Mutations in a minibinder against a KTSC domain-containing protein

The target was a KTSC domain-containing protein from Enterobacterales.

Target sequence: MENYANKSGDSQVVSFQIDANSIKVRFKNNHVYLYDIRHPGPEHLEKMKELARAGWGLNTYIESEVKTDFSSKVF

Starting minibinder: MTVRQKVNILLSKLEKATTFSELKSIYNQISNVKNEMYKRIIGQKDDGLGFTFDELLQDRGMTFAELKSLLREQLEFMLELVDEFLGD

A model of the two together, with the target as the first chain:
Amino acid sequence: MENYANKSGDSQVVSFQIDANSIKVRFKNNHVYLYDIRHPGPEHLEKMKELARAGWGLNTYIESEVKTDFSSKVF
Amino acid sequence: MTVRQKVNILLSKLEKATTFSELKSIYNQISNVKNEMYKRIIGQKDDGLGFTFDELLQDRGMTFAELKSLLREQLEFMLELVDEFLGD
Repeated sequence: MENYANKSGDSQVVSFQIDANSIKVRFKNNHVYLYDIRHPGPEHLEKMKELARAGWGLNTYIESEVKTDFSSKVF
Repeated sequence: MTVRQKVNILLSKLEKATTFSELKSIYNQISNVKNEMYKRIIGQKDDGLGFTFDELLQDRGMTFAELKSLLREQLEFMLELVDEFLGD
């Protein structure tokens, strides 16, 4: 997994892994969630990839726009 | 048996699975292996919430192919964690 830059300094996101049709996000509590084209869908998925690479806004976006619409809890 | 060996056995079972009952059994076995990995890597049981197999099937309407793909993705990620943290 790749480290999230956490430019704000207070994000709960620690790391992520981007694949062609998915993103895995690791949080400070060590949970890892899989997001893909079915949950939350391609529009949200691409936005999440963009924010993950930028190192800013990913956790806020998940909390406000995606919420619990993940595909699975993989860890 | 090592965690890597357990995961590889589940991948083999997954690829041969033809029924939802087989997928549910594999999903439950994945949960057991994840708990072992949690204890070894983090030092405590997993306290997070995930979906049950029945919730994925009934509430989220996942097809057989989608469930099989989801379980494969999860098992493959578990192998990555074995490589990174356990070295089995």

All structures and binding changes described here come from a prediction model's assessment of each variant's interface, and none was measured.

1. Within the binder, the K34Y/I42R/D46T/F77K change was predicted to decrease affinity for the target, and the starting sequence remained the working design. The model could not place this variant with confidence, so only the old contacts offered clues. Binder F77, in helix 4, had lain against target M1, K24, V32 and V74, and a lysine there would bring positive charge to a largely nonpolar patch beside another lysine. Binder D46 had formed a salt bridge with target K73, binder K34 had hydrogen bonded to that residue's backbone, and binder I42 had rested on target N30. Any of the four mutations could have been responsible.

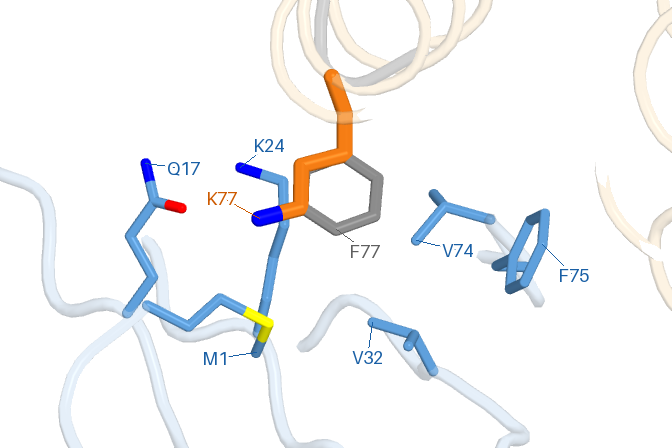
F77K, with the variant laid onto the earlier design's pose near target K24, V32, V74 and F75; the old side chain is gray, the new one orange and the target's residues blue. Throughout, dashed lines are the polar contacts of just the one model drawn; some don't hold up in repeat predictions, and the text doesn't count them.

2. The E66D variant kept about the same predicted affinity and was not adopted. Binder E66, in helix 4, lay against target R38 and formed a salt bridge with it, and the shorter aspartate did both as well. Backbone hydrogen bonds between binder Y38 and target F75, and between binder R60 and target R38, dropped out at no evident cost. Side-chain length seemed to matter little here as long as the acid remained.

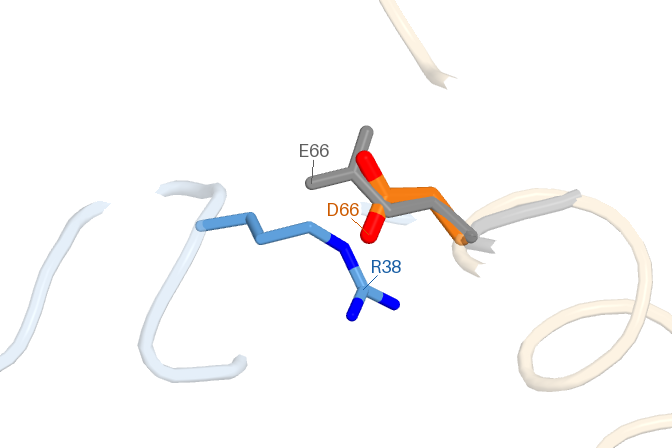
E66D beside target R38.

3. Per the model, binding after E66K moved downward relative to the working design, which stayed as it was. No reliable pose emerged. The mutation put a positive charge where the glutamate had paired with target R38, presumably turning attraction into repulsion. Together with the tolerated aspartate, this suggested that negative charge was the useful property at binder position 66.

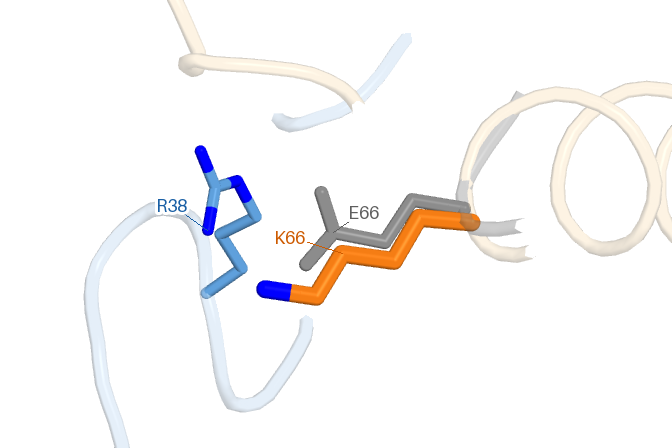
E66K, with the variant laid onto the earlier design's pose, beside target R38.

4. The A65E change left the binder's predicted affinity essentially unaltered and was not kept. Although it sat next to E66 in helix 4, neither the alanine nor the glutamate made a steady contact with the target. An extra acid in this neighborhood apparently offered nothing without a partner to pair with.

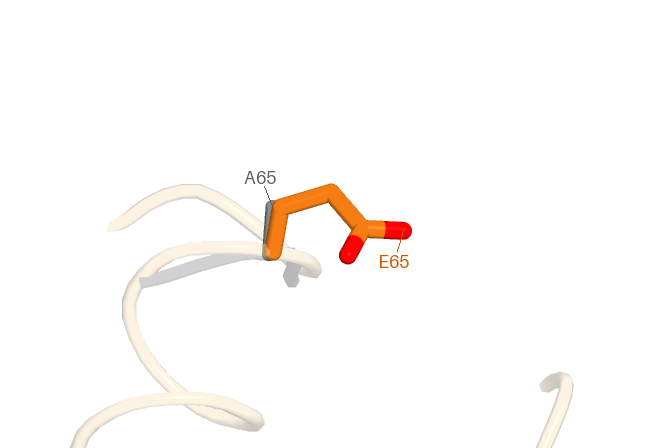
A65E, with no target residue close enough to be drawn.

5. The N8E/L49N/Q74M/F85Q variant gained predicted affinity and became the working design. Binder position 8, in helix 1, had no steady target contact before or after. Loop position 49 still only grazed target Y33, F70 and K73, and position 85 only grazed target R26. Binder M74, in helix 4, lay on target V74 as the glutamine had, and a nonpolar side chain is plausibly the better match for a valine, though no variant tested that mutation alone.

The surrounding contacts also shifted. Binder K34 settled against target F75, binder Y38 hydrogen bonded to target H31, and binder F51 reached target S72. Meanwhile, binder K34 lost its hydrogen bond to the target K73 backbone, binder I42 came off target N30, and binder E73 came off target L34.

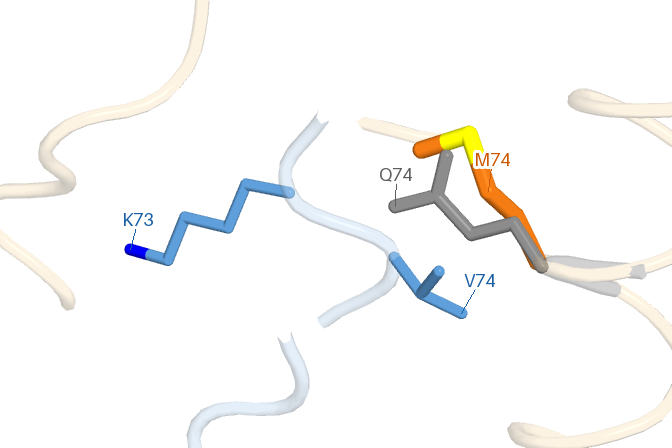
Q74M, with the old binder laid onto the new pose, near target K73 and V74.

6. Modelled binding fell after L81G, and the leucine was retained. Binder L81, in helix 4, had packed against the aromatic residue F75 of the target, whereas glycine made no steady contact. The nearby salt bridge from binder E84 to target R26 disappeared too. New contacts from binder I42, D47 and N49 to target N30, H31 and Y33, respectively, did not make up the difference. The likely cost was the loss of nonpolar cover for F75, perhaps compounded by glycine's tendency to loosen a helix.

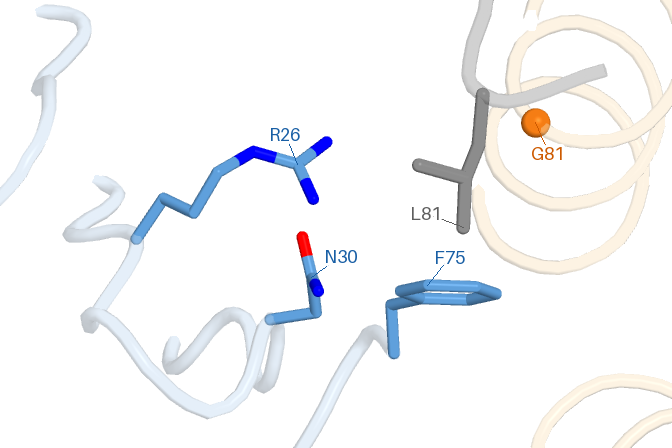
L81G near target R26, N30 and F75.

7. Within the binder, K34E/N49T/F51E/R60Q was predicted to decrease affinity sharply, and the variant was set aside. It gave no trustworthy pose. Binder R60, in helix 3, had lain along target H39 and hydrogen bonded both to it and to the backbone of target F70, a reach that glutamine might not match. Binder F51 had covered target F70 and S72, and binder K34 had leaned on target F75, so both new glutamates replaced side chains that had packed against aromatic residues. Binder N49 had been only marginally involved. The individual contributions could not be separated.

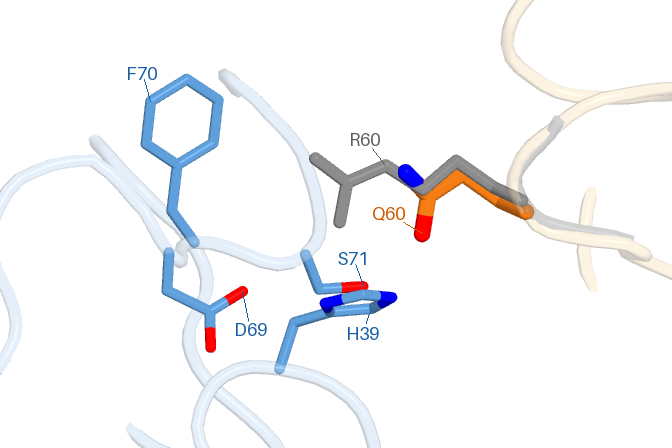
R60Q, with the variant laid onto the earlier design's pose, near target H39, D69, F70 and S71.

8. The I42L/F51Y/L70E/Q85F variant roughly held its predicted affinity, so the working design did not change. Binder L42 packed on target N30 and F75, where the isoleucine had only brushed N29 and N30. Binder Y51 kept an aromatic ring on target F70 and added a hydrogen bond to the target T68 backbone, but no longer packed on target S72. Binder E70 stayed against S72, as the leucine had, and hydrogen bonded to it, while position 85 remained peripheral.

Binder K34 and Q44 also gained hydrogen bonds to the target backbone. These additions brought no net benefit, possibly because polar groups give up bonds to water in order to form them, or because the mutations offset one another.

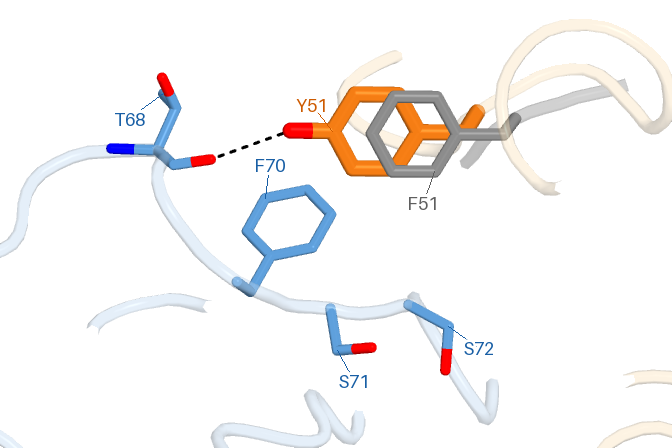
F51Y near target T68, F70, S71 and S72.

9. Per the model, binding moved upward after E73M, and the mutation joined the working design. Binder E73, in helix 4, had formed a salt bridge with target K24 but also sat close to the like charge of target D19. Methionine gave up the salt bridge, remained against K24, and added packing on target L34 and V74. Relief of the repulsion and a better nonpolar fit probably outweighed the lost ion pair, since the hydrocarbon stem of a lysine is itself a useful surface to pack on. The gain came even though binder F51 left target S72 and binder R60 lost its backbone hydrogen bond to target R38.

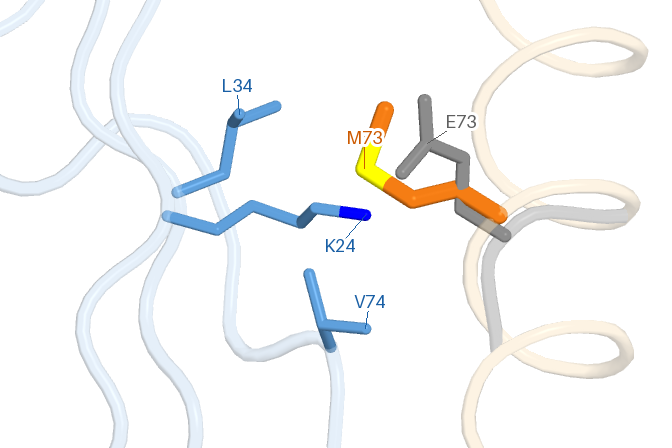
E73M among target K24, L34 and V74.

10. The E84Y change lowered the binder's predicted affinity and was discarded. Binder E84, toward the end of helix 4, had formed a salt bridge with target R26. Tyrosine can stack against an arginine, but here it found no steady contact at all. In contrast to position 73, an ion pair was surrendered with nothing in exchange, which probably accounted for the decline.

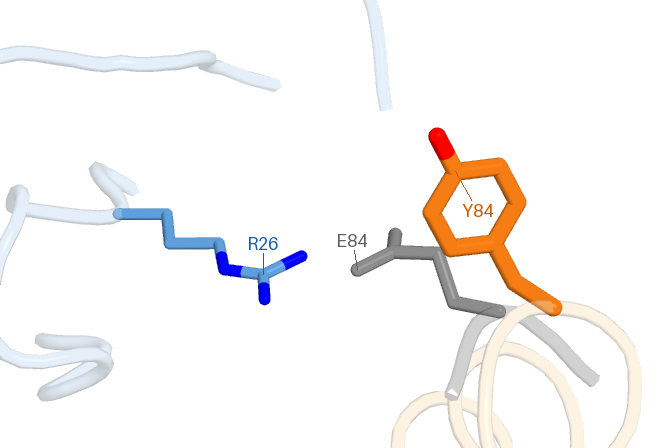
E84Y near target R26.

11. The G50D variant had much the same predicted affinity as the working design and was not carried forward. The binder's loop glycine had scarcely reached target K73. The aspartate packed against that lysine, though without forming a salt bridge. Binder N49 also gained a hydrogen bond to target Y33, and binder F51 returned to target S72. The contacts did not explain why these gains made no difference.

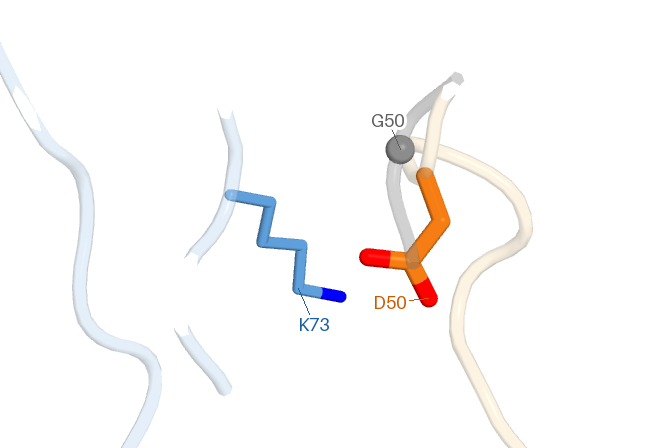
G50D beside target K73.

12. Modelled binding after I42L/F51Y/R60H/E80P dropped far below that of the working design, and none of the mutations was kept. Binder L42 lay on target N30, whereas I42 had by then been resting on target F75, and binder Y51 stayed on target F70 with an added hydrogen bond to its backbone. Binder H60 packed against target H39 and S71 and made a backbone hydrogen bond to target R38, but lacked the arginine's hydrogen bonds to H39 and the F70 backbone. Binder P80 lost the glutamate's hydrogen bond to the target M1 backbone, and on either side of it binder F77 and E84 both let go of target R26.

Because I42L and F51Y had been tolerated in variant 8, albeit in different company, suspicion fell on R60H and E80P. Proline could well have distorted helix 4, but neither mutation was tested alone.

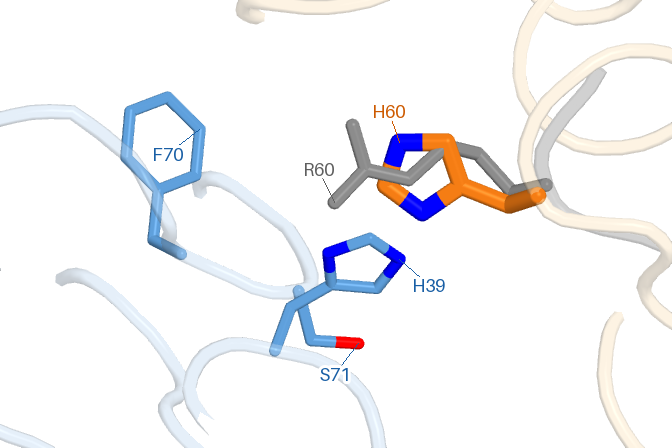
R60H near target H39, F70 and S71.

13. Within the binder, F77L was predicted to reduce affinity, so the phenylalanine stayed. In the working design its ring spanned target M1, R26, V32 and F75. Leucine reached only target V32 and V74, and binder M73 lost its own contact with V74, although binder F51 regained target S72. Being nonpolar was apparently not enough at position 77, where the broad aromatic ring seemed to fill the site better.

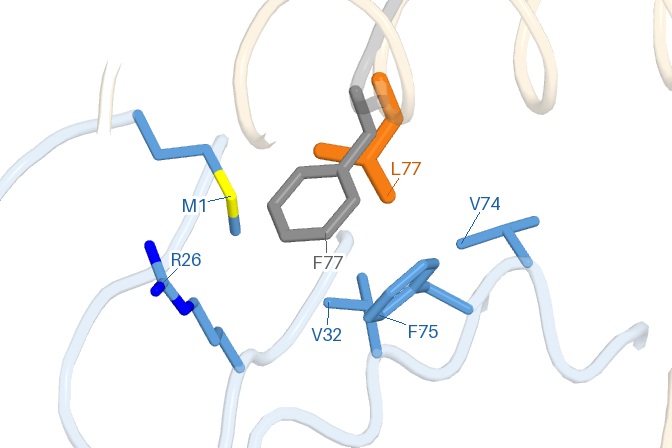
F77L near target M1, R26, V32, V74 and F75.

14. The K34R/Q44R/D47E/G48P variant lost predicted affinity and was not taken further. Binder R34, in helix 2, still leaned on target F75 but brought its charge close to target K73. In the binder's loop, R44 lost the glutamine's slight contact with target N29, and E47 merely skimmed target K73, whereas the aspartate had packed on target H31. Position 48 stayed at the fringe of K73, with proline restricting a backbone that glycine had left flexible. Repulsion, lost packing and altered loop geometry were all possible causes.

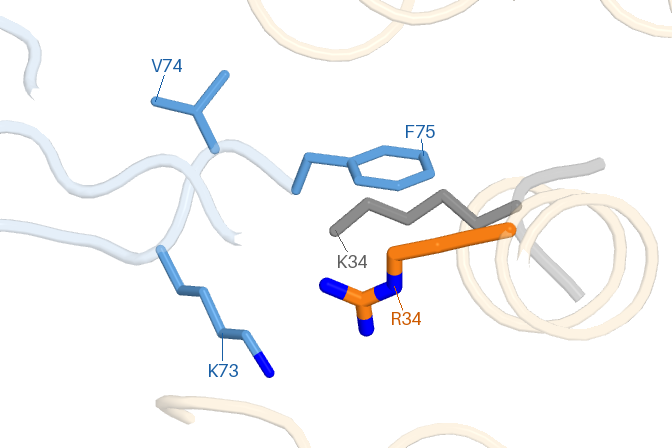
K34R near target K73, V74 and F75.

15. Per the model, binding declined after M37L, and the working design kept its methionine. Both side chains, projecting from binder helix 2, packed on target F75, so the contacts did not account for the result. The unbranched, flexible methionine may simply have fitted the ring more closely than leucine could.

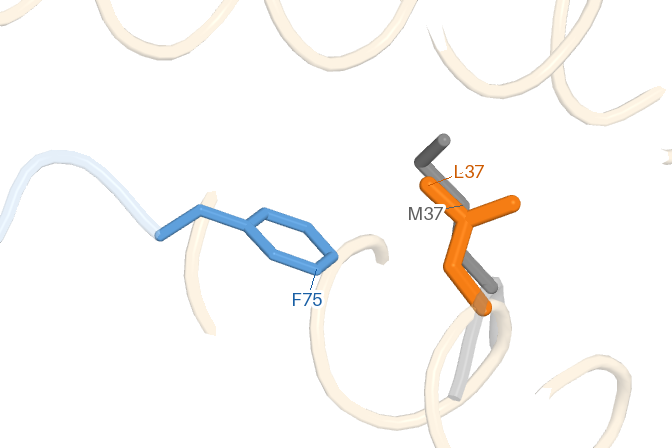
M37L beside target F75.

16. The I42P change increased the binder's predicted affinity and was taken into the working design. The loop isoleucine had rested on target F75, while proline made no steady target contact, so the benefit appeared to be indirect. Binder Q44 now packed on F75 and hydrogen bonded to the target N29 backbone, and binder K34 hydrogen bonded to the target V74 backbone, although binder M73 lost its packing on V74. Proline may have held the loop in a shape that presented its neighbors better, a different setting from the helical proline of variant 12.

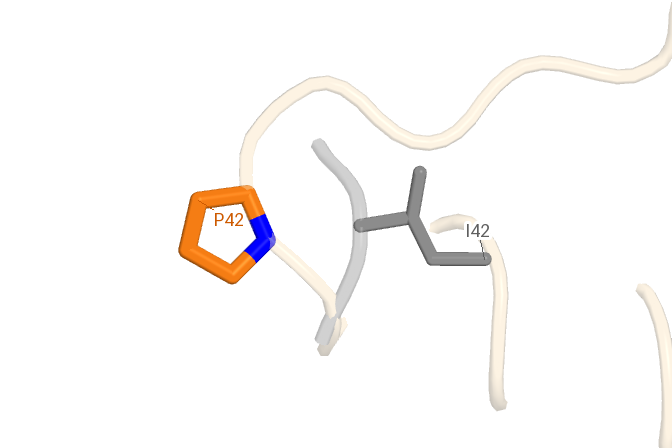
I42P, with the old binder laid onto the new pose and no target residue close enough to be drawn.

17. The L70M variant lost predicted affinity, and the leucine was kept. Both residues, in binder helix 4, lay against target S72, so the local contacts offered no explanation. Farther along the helix, the salt bridge between binder E80 and target R26 was lost, which might reflect a small change in how the helix was seated. Glutamate at position 70 had been tolerated among the mutations of variant 8, so this did not establish a strict need for leucine.

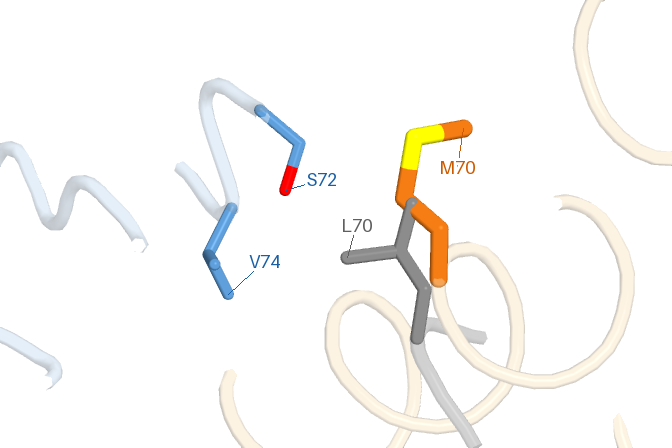
L70M near target S72 and V74.

The best design overall was variant 16, which carried N8E/I42P/L49N/E73M/Q74M/F85Q. Its predicted binding was far better than that of the starting design, and its interface was modelled with confidence.

Final sequence: MTVRQKVEILLSKLEKATTFSELKSIYNQISNVKNEMYKRIPGQKDDGNGFTFDELLQDRGMTFAELKSLLRMMLEFMLELVDEQLGD

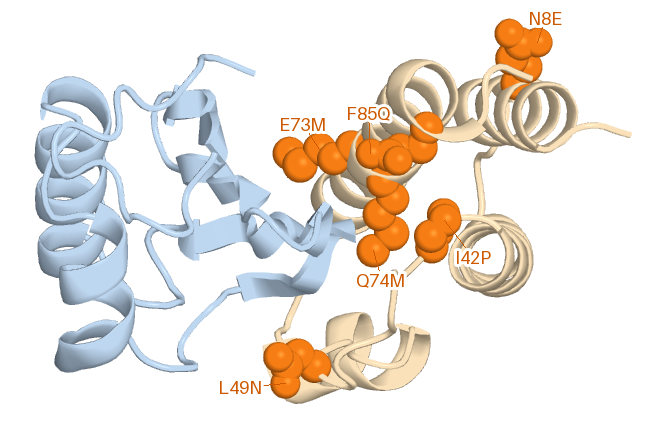
The final complex, with the target pale blue, the binder pale orange and the side chains that differ from the start shown as orange spheres.

The predictions favored a binder that enclosed target F75 and covered the adjoining strand surface of K24, V32, L34 and V74 with nonpolar side chains. Single mutations supported methionine at binder position 37, methionine over glutamate at 73, an aromatic ring at 77 and leucine over glycine at 81. In the final model, binder K34, Y38, Q44 and M78 completed the enclosure of F75, and binder M74 lay on target V74.

Around this core, the model preferred acids facing the target's arginines: glutamate or aspartate at binder position 66 for R38, and glutamate at 84 for R26, which binder E80 also engaged. Binder D46 and D47 paired with target K73, binder F51 covered target F70, and binder R60 hydrogen bonded to target H39 and the backbone of F70 and S71, although these roles were never tested singly. Proline suited loop position 42, and leucine fared better than methionine at 70.

The predictions argued against a positive charge facing target R38, an acid near target D19, smaller side chains on the nonpolar patch and, less certainly, replacing binder R60 or putting proline in helix 4. Extra polar contacts alone did not reliably improve predicted binding.